The target is an NHL repeat protein from the rotifer Adineta steineri, and the sequence shown may be just one domain of it.

Target sequence: MNVTSCFGLFVDINDSLYCSMCDDHQVVKRSPNDPLMASNRVAAGIGRAGSASNQLNNPVGIFVDVNMDLYVADSFNNRVQLFQPGELNGLTVAGSKSLNPTITLGYPTGILLDAEKYLFIVDRGNHRIVGSGLNGFRCLVGCDGRGSQSNQLSNPFSFSFDRSGNMFVTDESNHRIQKFQYFKESCEKIKKKNYHRKLG

The binder is a nanobody, numbered sequentially along its chain rather than by an antibody scheme.

Starting sequence: DVQLQESGGGLVQAGGSLRLSCAASGSISNLSVMGWWRQAPGKEREFVARIIGGTTPTLADSVKGRFTISIDSAENTLALQMNRLKPEDTAVYYCFAYRFRKYWGQGTQVTVSS

In silico complex, binder last:
Amino acid sequence: MNVTSCFGLFVDINDSLYCSMCDDHQVVKRSPNDPLMASNRVAAGIGRAGSASNQLNNPVGIFVDVNMDLYVADSFNNRVQLFQPGELNGLTVAGSKSLNPTITLGYPTGILLDAEKYLFIVDRGNHRIVGSGLNGFRCLVGCDGRGSQSNQLSNPFSFSFDRSGNMFVTDESNHRIQKFQYFKESCEKIKKKNYHRKLG
Amino acid sequence: DVQLQESGGGLVQAGGSLRLSCAASGSISNLSVMGWWRQAPGKEREFVARIIGGTTPTLADSVKGRFTISIDSAENTLALQMNRLKPEDTAVYYCFAYRFRKYWGQGTQVTVSS
């Protein structure tokens, strides 16, 4: 795989490598059994920027689940697309025109699923982390606007969970990595203010 | 959470028909995507048909003209009408739904003998 333009990388449970080709507006895949000289397979996008269901515009974050379903942060289209194997047309699973009511995204970058298969998104242009649940998407971190205070983010780019469920966020324009404790359904009773204090 | 239960599978001769049903534990109108996937032994799960938010159904090329997907709001079920069945349609058929995450049924076996 030529990785000179990979903006995001992901290895699935079968050791296949996915690369978001941000400038080529597509995601490519290479399996471990592919011949050395074989071309990468296109997993999403048609190589031209656009907002149609089979197009991407500056894709960044990638996640592939155990069913080989591919989630893509379609950054310049302000959406997250879900591509199922063998289907060129994605489903918009987050963003203003998504299949379900959702909050408006701004240049999403990082994406993950939790153990219950709910989607978490670095909503970079809105300086926050959002996550889905039974009743839709919620702001989890950075919910009081852009800034440098302990409960704020500025142009976050990526995040991850540790084994204890803590969130580590690259708070890029604040030049720091922030640690937040994430509480799933037990935290639904905790309002924004209490939620931020536990995360800071 | 949404629970999905398939029914209607069975053994049928080539050229025959079957109708699969998928019951959902909540209102089916709250699901943004519903559809059918299938998996034959030793093969990957493959797309069969889906309905997206009240739009025109999408079907896989291998089943176009033979299969019809529909929602019965009164019965709160998703149906797959399978006509002119072929031995290659033999598989476990899974009901699929999406609402803020994916949901799968447990599957129903369809066997087409010739």

The site spans strands and loops of the target. It includes nonpolar side chains (Leu82, Leu91, Val93, Leu99), acidic ones (Asp65, Asp69, Glu87) and polar ones (Gln84, Asn100). All structures and binding effects here are computed, and none has been tested by experiment.

Each design is compared with the working design, the best so far, which is initially the starting sequence.

## Design 1: Position 100

The binder's Phe100, in CDR3, rests against target Asn100, Asn135 and Gly136, while its backbone hydrogen-bonds to Asn100 and Ser132. What happens on changing phenylalanine 100 to threonine?

Result: The substitution is predicted to destabilize the complex. No reliable binding arrangement emerges, so new contacts cannot be described. Threonine probably cannot cover the loop surface as a broad, nonpolar ring does.

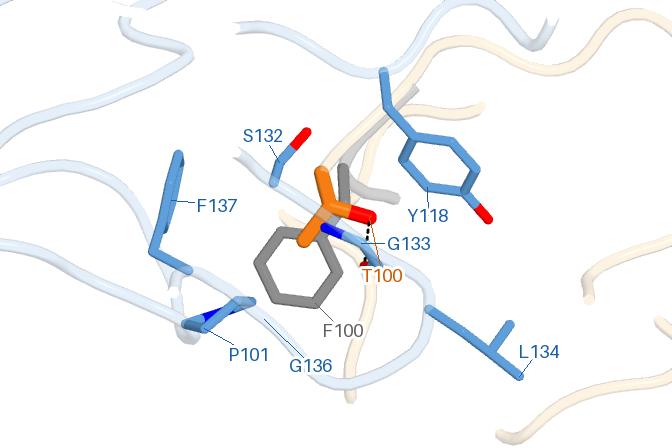
Phenylalanine 100 to threonine near target Ser132, Gly136 and Phe137, with the old side chain gray, the new one orange and target residues blue. Here and below, any dashes link polar atoms that lie close in one sampled model; the text follows the consensus of the predictions, so the two can differ.

## Design 2: Position 98

Tyr98, in the binder's CDR3, lies against target Leu82 and Val93. How does tyrosine 98 to leucine fare?

Result: This is a predicted loss, and the binder's placement becomes uncertain. Leucine matches its nonpolar neighbors, so tyrosine apparently offers something more, perhaps its reach or its hydroxyl.

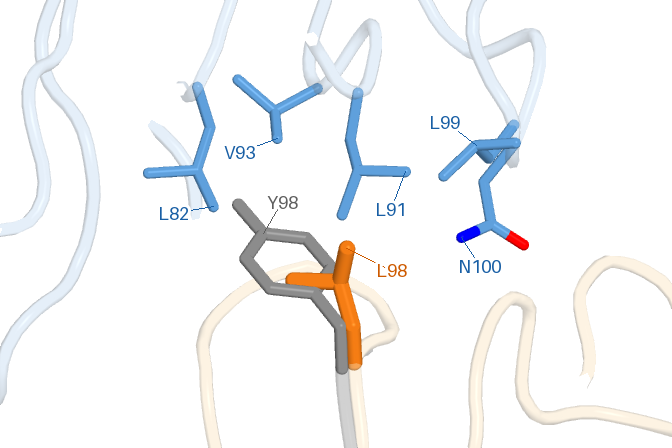
Tyrosine 98 to leucine beside target Leu82, Val93 and Leu99.

## Design 3: Position 100

Binder Phe100 sits against the target's Asn135 and Gly136 loop. What does phenylalanine 100 to glutamate do?

Result: The calculation disfavors it and settles on no dependable pose. A flexible, charged side chain is likely a poor replacement for a flat ring, since it is costly to strip of water.

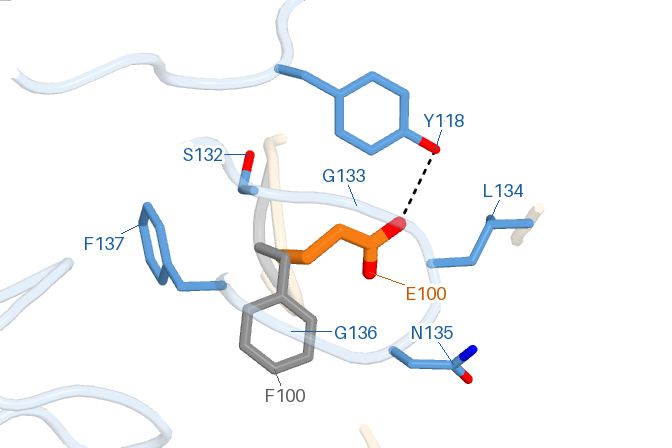
Phenylalanine 100 to glutamate near target Ser132, Asn135 and Gly136.

## Design 4: Position 50

In CDR2, the binder's Arg50 leans on target Glu87 and forms a salt bridge with it. What follows from arginine 50 to threonine?

Result: A large loss is predicted, with the docking left in doubt. Threonine probably lacks the length and the hydrogen-bonding tip needed to reach this part of the target.

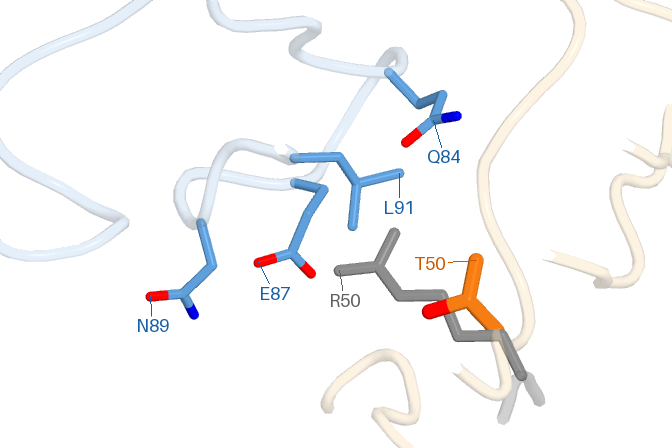
Arginine 50 to threonine near target Gln84, Glu87 and Asn89.

## Design 5: Position 32

Ser32, in the binder's CDR1, touches target Leu99 and hydrogen-bonds to that residue's backbone and to Asn100. How does serine 32 to arginine compare?

Result: It is predicted to diminish binding sharply, and no trustworthy pose is found. A long, positive side chain may not fit where a compact one sits close to the target loop.

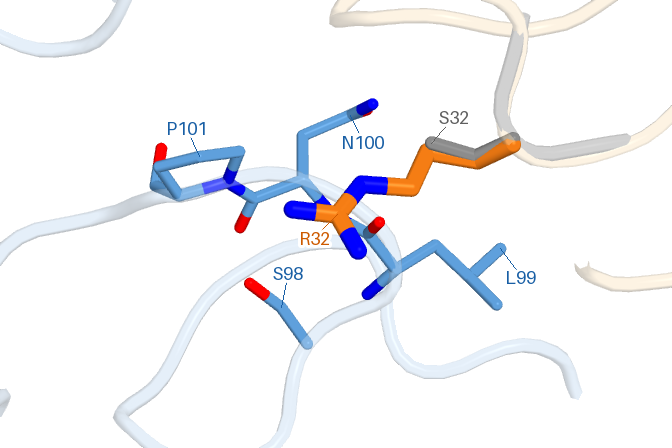
Serine 32 to arginine, laid onto the earlier design's pose, beside target Leu99 and Asn100.

## Design 6: Position 100

The binder's Phe100 ring contacts target Asn100, Asn135 and Gly136. What is the effect of phenylalanine 100 to valine?

Result: The calculation strongly disfavors it, and the binding geometry is unresolved. Nonpolar character alone seems insufficient without the ring's size and shape.

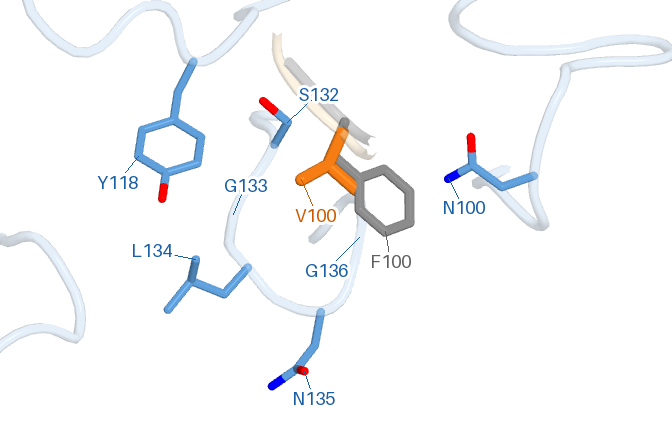
Phenylalanine 100 to valine near target Asn100, Asn135 and Gly136.

## Design 7: Position 103

Binder Tyr103, in CDR3, only grazes target Tyr118 and Leu134. What comes of tyrosine 103 to isoleucine?

Result: The complex is predicted to be less stable, with no clear placement of the binder. Such light contacts do not explain this, though tyrosine may support the shape of CDR3.

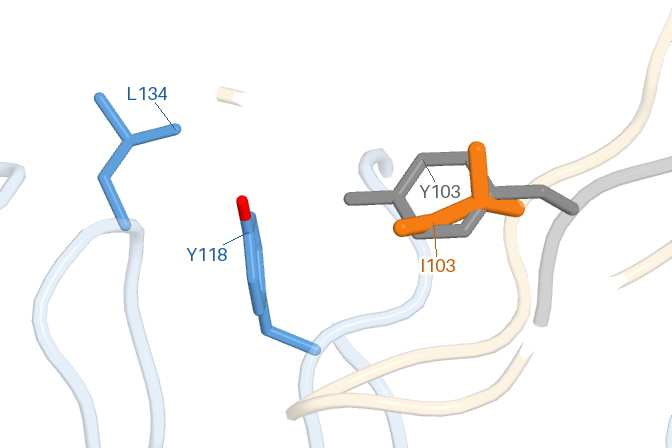
Tyrosine 103 to isoleucine near target Tyr118 and Leu134.

## Design 8: Position 99

Arg99 of the binder's CDR3 makes only glancing contact with target Asn100 and Leu134. How does arginine 99 to threonine turn out?

Result: It brings a predicted loss and an uncertain pose. The contacts offer little explanation, so the effect may be indirect, through the loop that carries Tyr98 and Phe100.

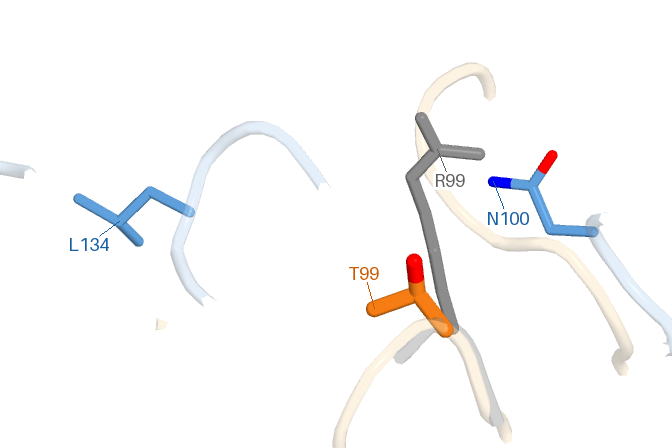
Arginine 99 to threonine near target Asn100 and Leu134.

## Design 9: Position 100

Binder Phe100 packs against target Asn100, Asn135 and Gly136. What happens with phenylalanine 100 to histidine, another aromatic residue?

Result: Histidine is predicted to diminish binding and yields no convincing pose. Its ring is smaller and more polar. Together with threonine, glutamate and valine, this suggests that the position needs a large, nonpolar ring.

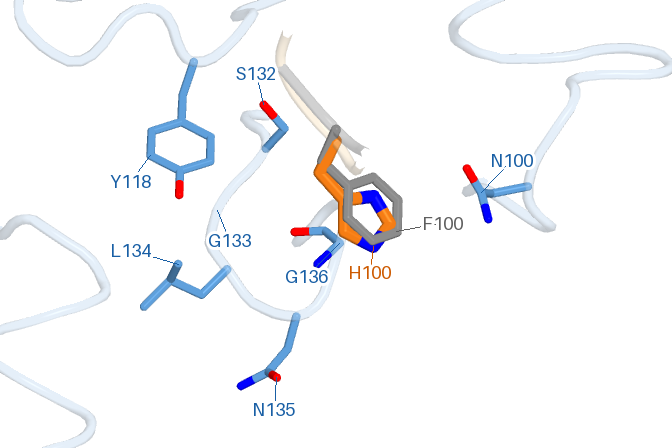
Phenylalanine 100 to histidine near target Asn100, Ser132 and Gly136.

## Design 10: Position 98

The binder's Tyr98 meets target Leu82 and Val93. What is the effect of tyrosine 98 to phenylalanine, which removes only the hydroxyl?

Result: This is disfavored by the calculation, and the pose cannot be pinned down. Leucine also lacks the hydroxyl, so that group appears to matter. The starting model shows no hydrogen bond from it to the target, leaving its role unexplained.

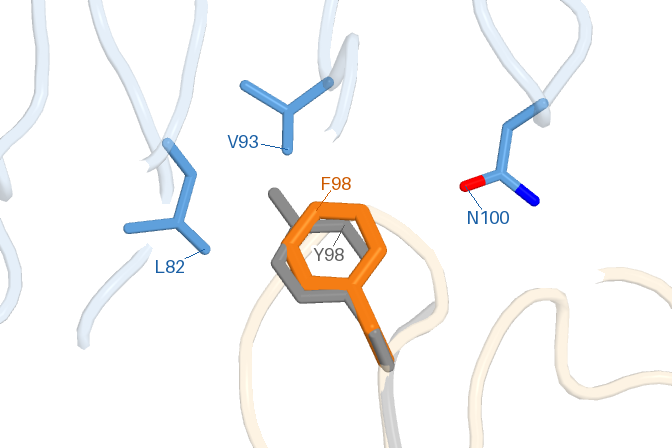
Tyrosine 98 to phenylalanine beside target Leu82 and Val93.

## Design 11: Position 96

Phe96, at the base of the binder's CDR3, just brushes target Gln84. What does phenylalanine 96 to tryptophan do?

Result: The predicted gain is large, and this becomes the working design. Trp96 packs against target Gln84 and Leu91, probably because its larger ring spans a gap.

Other binder contacts shift too. Arg45 gains a hydrogen bond to target Asn67 while Lys102 loses its own, and Phe47 settles against Glu87. Arg50 gives up its packing and salt bridge with Glu87 and bonds to the backbone of Asn89. The benefit may partly reflect this wider adjustment.

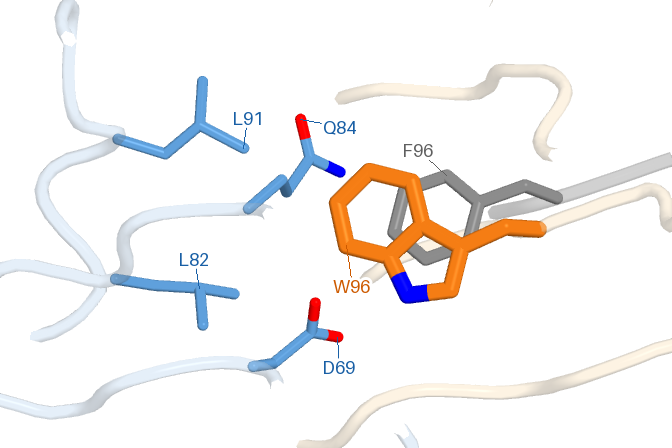
Phenylalanine 96 to tryptophan beside target Gln84 and Leu91.

## Design 12: Position 102

In the working design, CDR3 residue Lys102 forms salt bridges with target Asp65 and Asp69 and lies against Asp69. How does lysine 102 to leucine fare?

Result: Leucine is predicted to stabilize the complex and is carried forward with Trp96. It packs against target Asp69 and Leu82. Elsewhere, binder Tyr98 gains contact with target Leu99, while Phe100 loses contact with target Phe137. Nonpolar packing may be worth more here than the salt bridges, which must repay the cost of taking charges out of water.

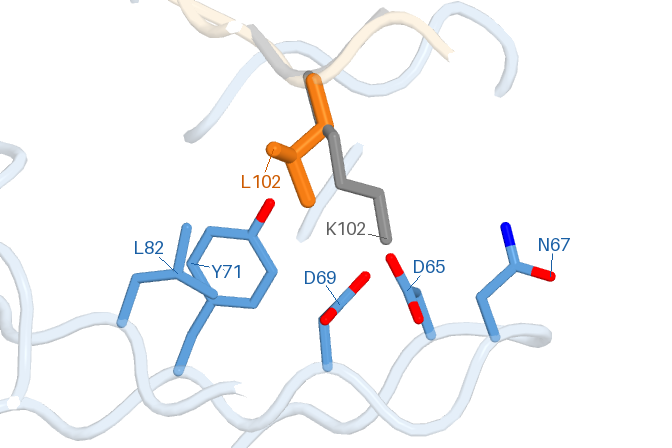
Lysine 102 to leucine among target Asp65, Asp69 and Leu82.

## Design 13: Position 32

Binder Ser32 now touches target Leu99 and hydrogen-bonds to Asn100. What follows from serine 32 to aspartate?

Result: The substitution is predicted to boost binding and joins the working design. Asp32 keeps the same contacts, so they do not explain the gain. Unlike arginine, aspartate is short, and its carboxylate may accept a stronger hydrogen bond from target Asn100.

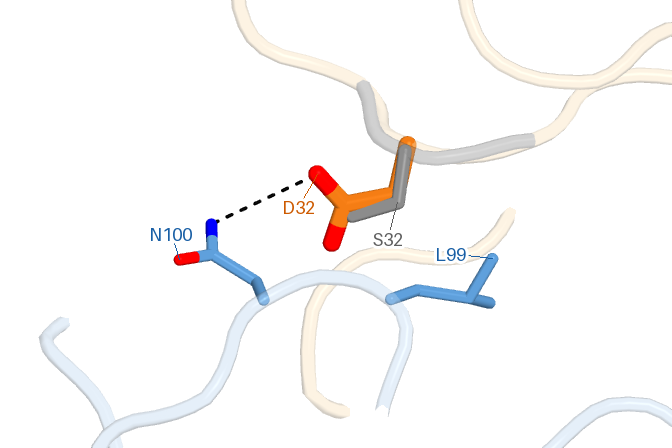
Serine 32 to aspartate beside target Leu99 and Asn100.

## Design 14: Position 50

The binder's Arg50 now hydrogen-bonds to target Gln84 and the Asn89 backbone, and rests on Leu91. What is the effect of arginine 50 to glycine?

Result: It is predicted to destabilize the complex greatly. Gly50 holds no lasting contact with the target. Binder Tyr98 picks up target Leu91, but it and Val33 lose Leu99, and Trp104 loses Lys117. As with threonine, the likely cause is the loss of arginine's reach and hydrogen bonds, since the Glu87 salt bridge is already absent.

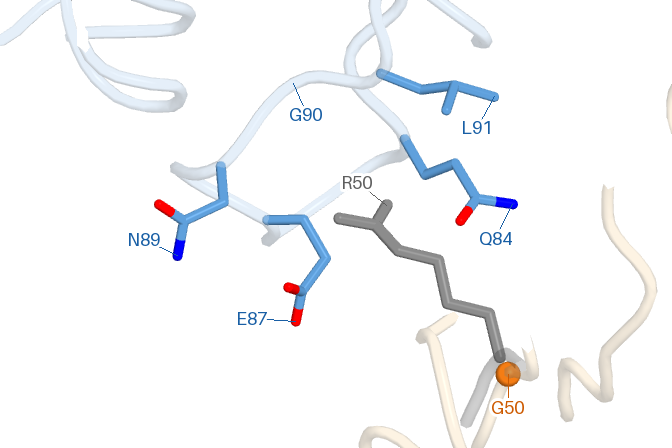
Arginine 50 to glycine near target Gln84, Asn89 and Leu91.

## Design 15: Position 101

Arg101, in the binder's CDR3, hydrogen-bonds to the backbone of target Glu116 and lies along Lys117 and Tyr118. How does arginine 101 to tyrosine compare?

Result: A large loss is predicted. Tyr101 keeps those contacts and adds packing on Glu116, but neighboring Phe100 loses its backbone hydrogen bond to target Ser132. The rigid ring may displace CDR3, and losing a positive charge near Glu116 may add to the cost.

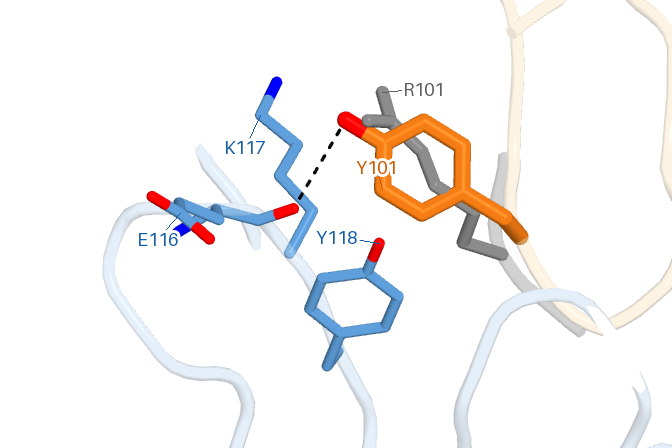
Arginine 101 to tyrosine beside target Glu116, Lys117 and Tyr118.

## What the target wants

Design 13 is the best overall, combining phenylalanine 96 to tryptophan, lysine 102 to leucine and serine 32 to aspartate. It shows a large predicted gain over the start, and its interface is modeled with confidence.

Final sequence: DVQLQESGGGLVQAGGSLRLSCAASGSISNLDVMGWWRQAPGKEREFVARIIGGTTPTLADSVKGRFTISIDSAENTLALQMNRLKPEDTAVYYCWAYRFRLYWGQGTQVTVSS

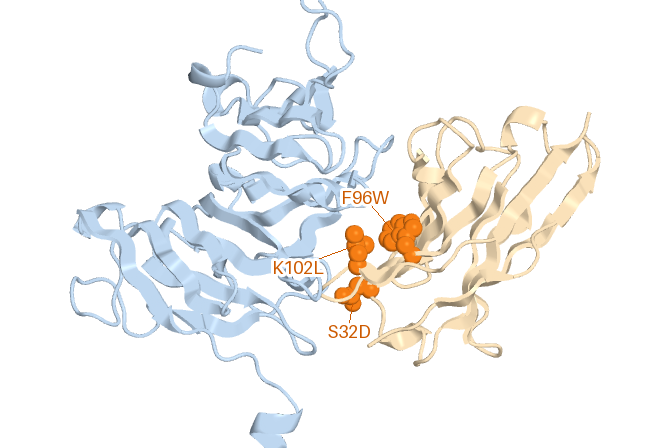
The whole final complex, with the target pale blue, the binder pale orange and side chains that differ from the start as orange spheres.

The predictions favor an interface built around the binder's CDR3. They prefer tryptophan at 96 against target Gln84, tyrosine with its hydroxyl at 98 against Val93 and Leu99, and phenylalanine at 100 against Asn100 and the stretch from Asn135 to Phe137. Position 101 suits arginine beside target Glu116, and 102 suits nonpolar leucine against Leu82, despite the nearby acids.

Outside CDR3, they favor a short acidic residue at 32 facing target Asn100, and a long hydrogen-bond donor, arginine, at 50 reaching Gln84 and Asn89. Binder Val33, Arg45, Phe47, Ile52 and Trp104 also contact the target, though none is varied here.

The calculations advise against arginine at 32, short residues at 50, smaller or polar residues at 100, and tyrosine at 101. They also favor keeping the binder's Arg99 and Tyr103, whose replacement is predicted to weaken binding even though both make little direct contact.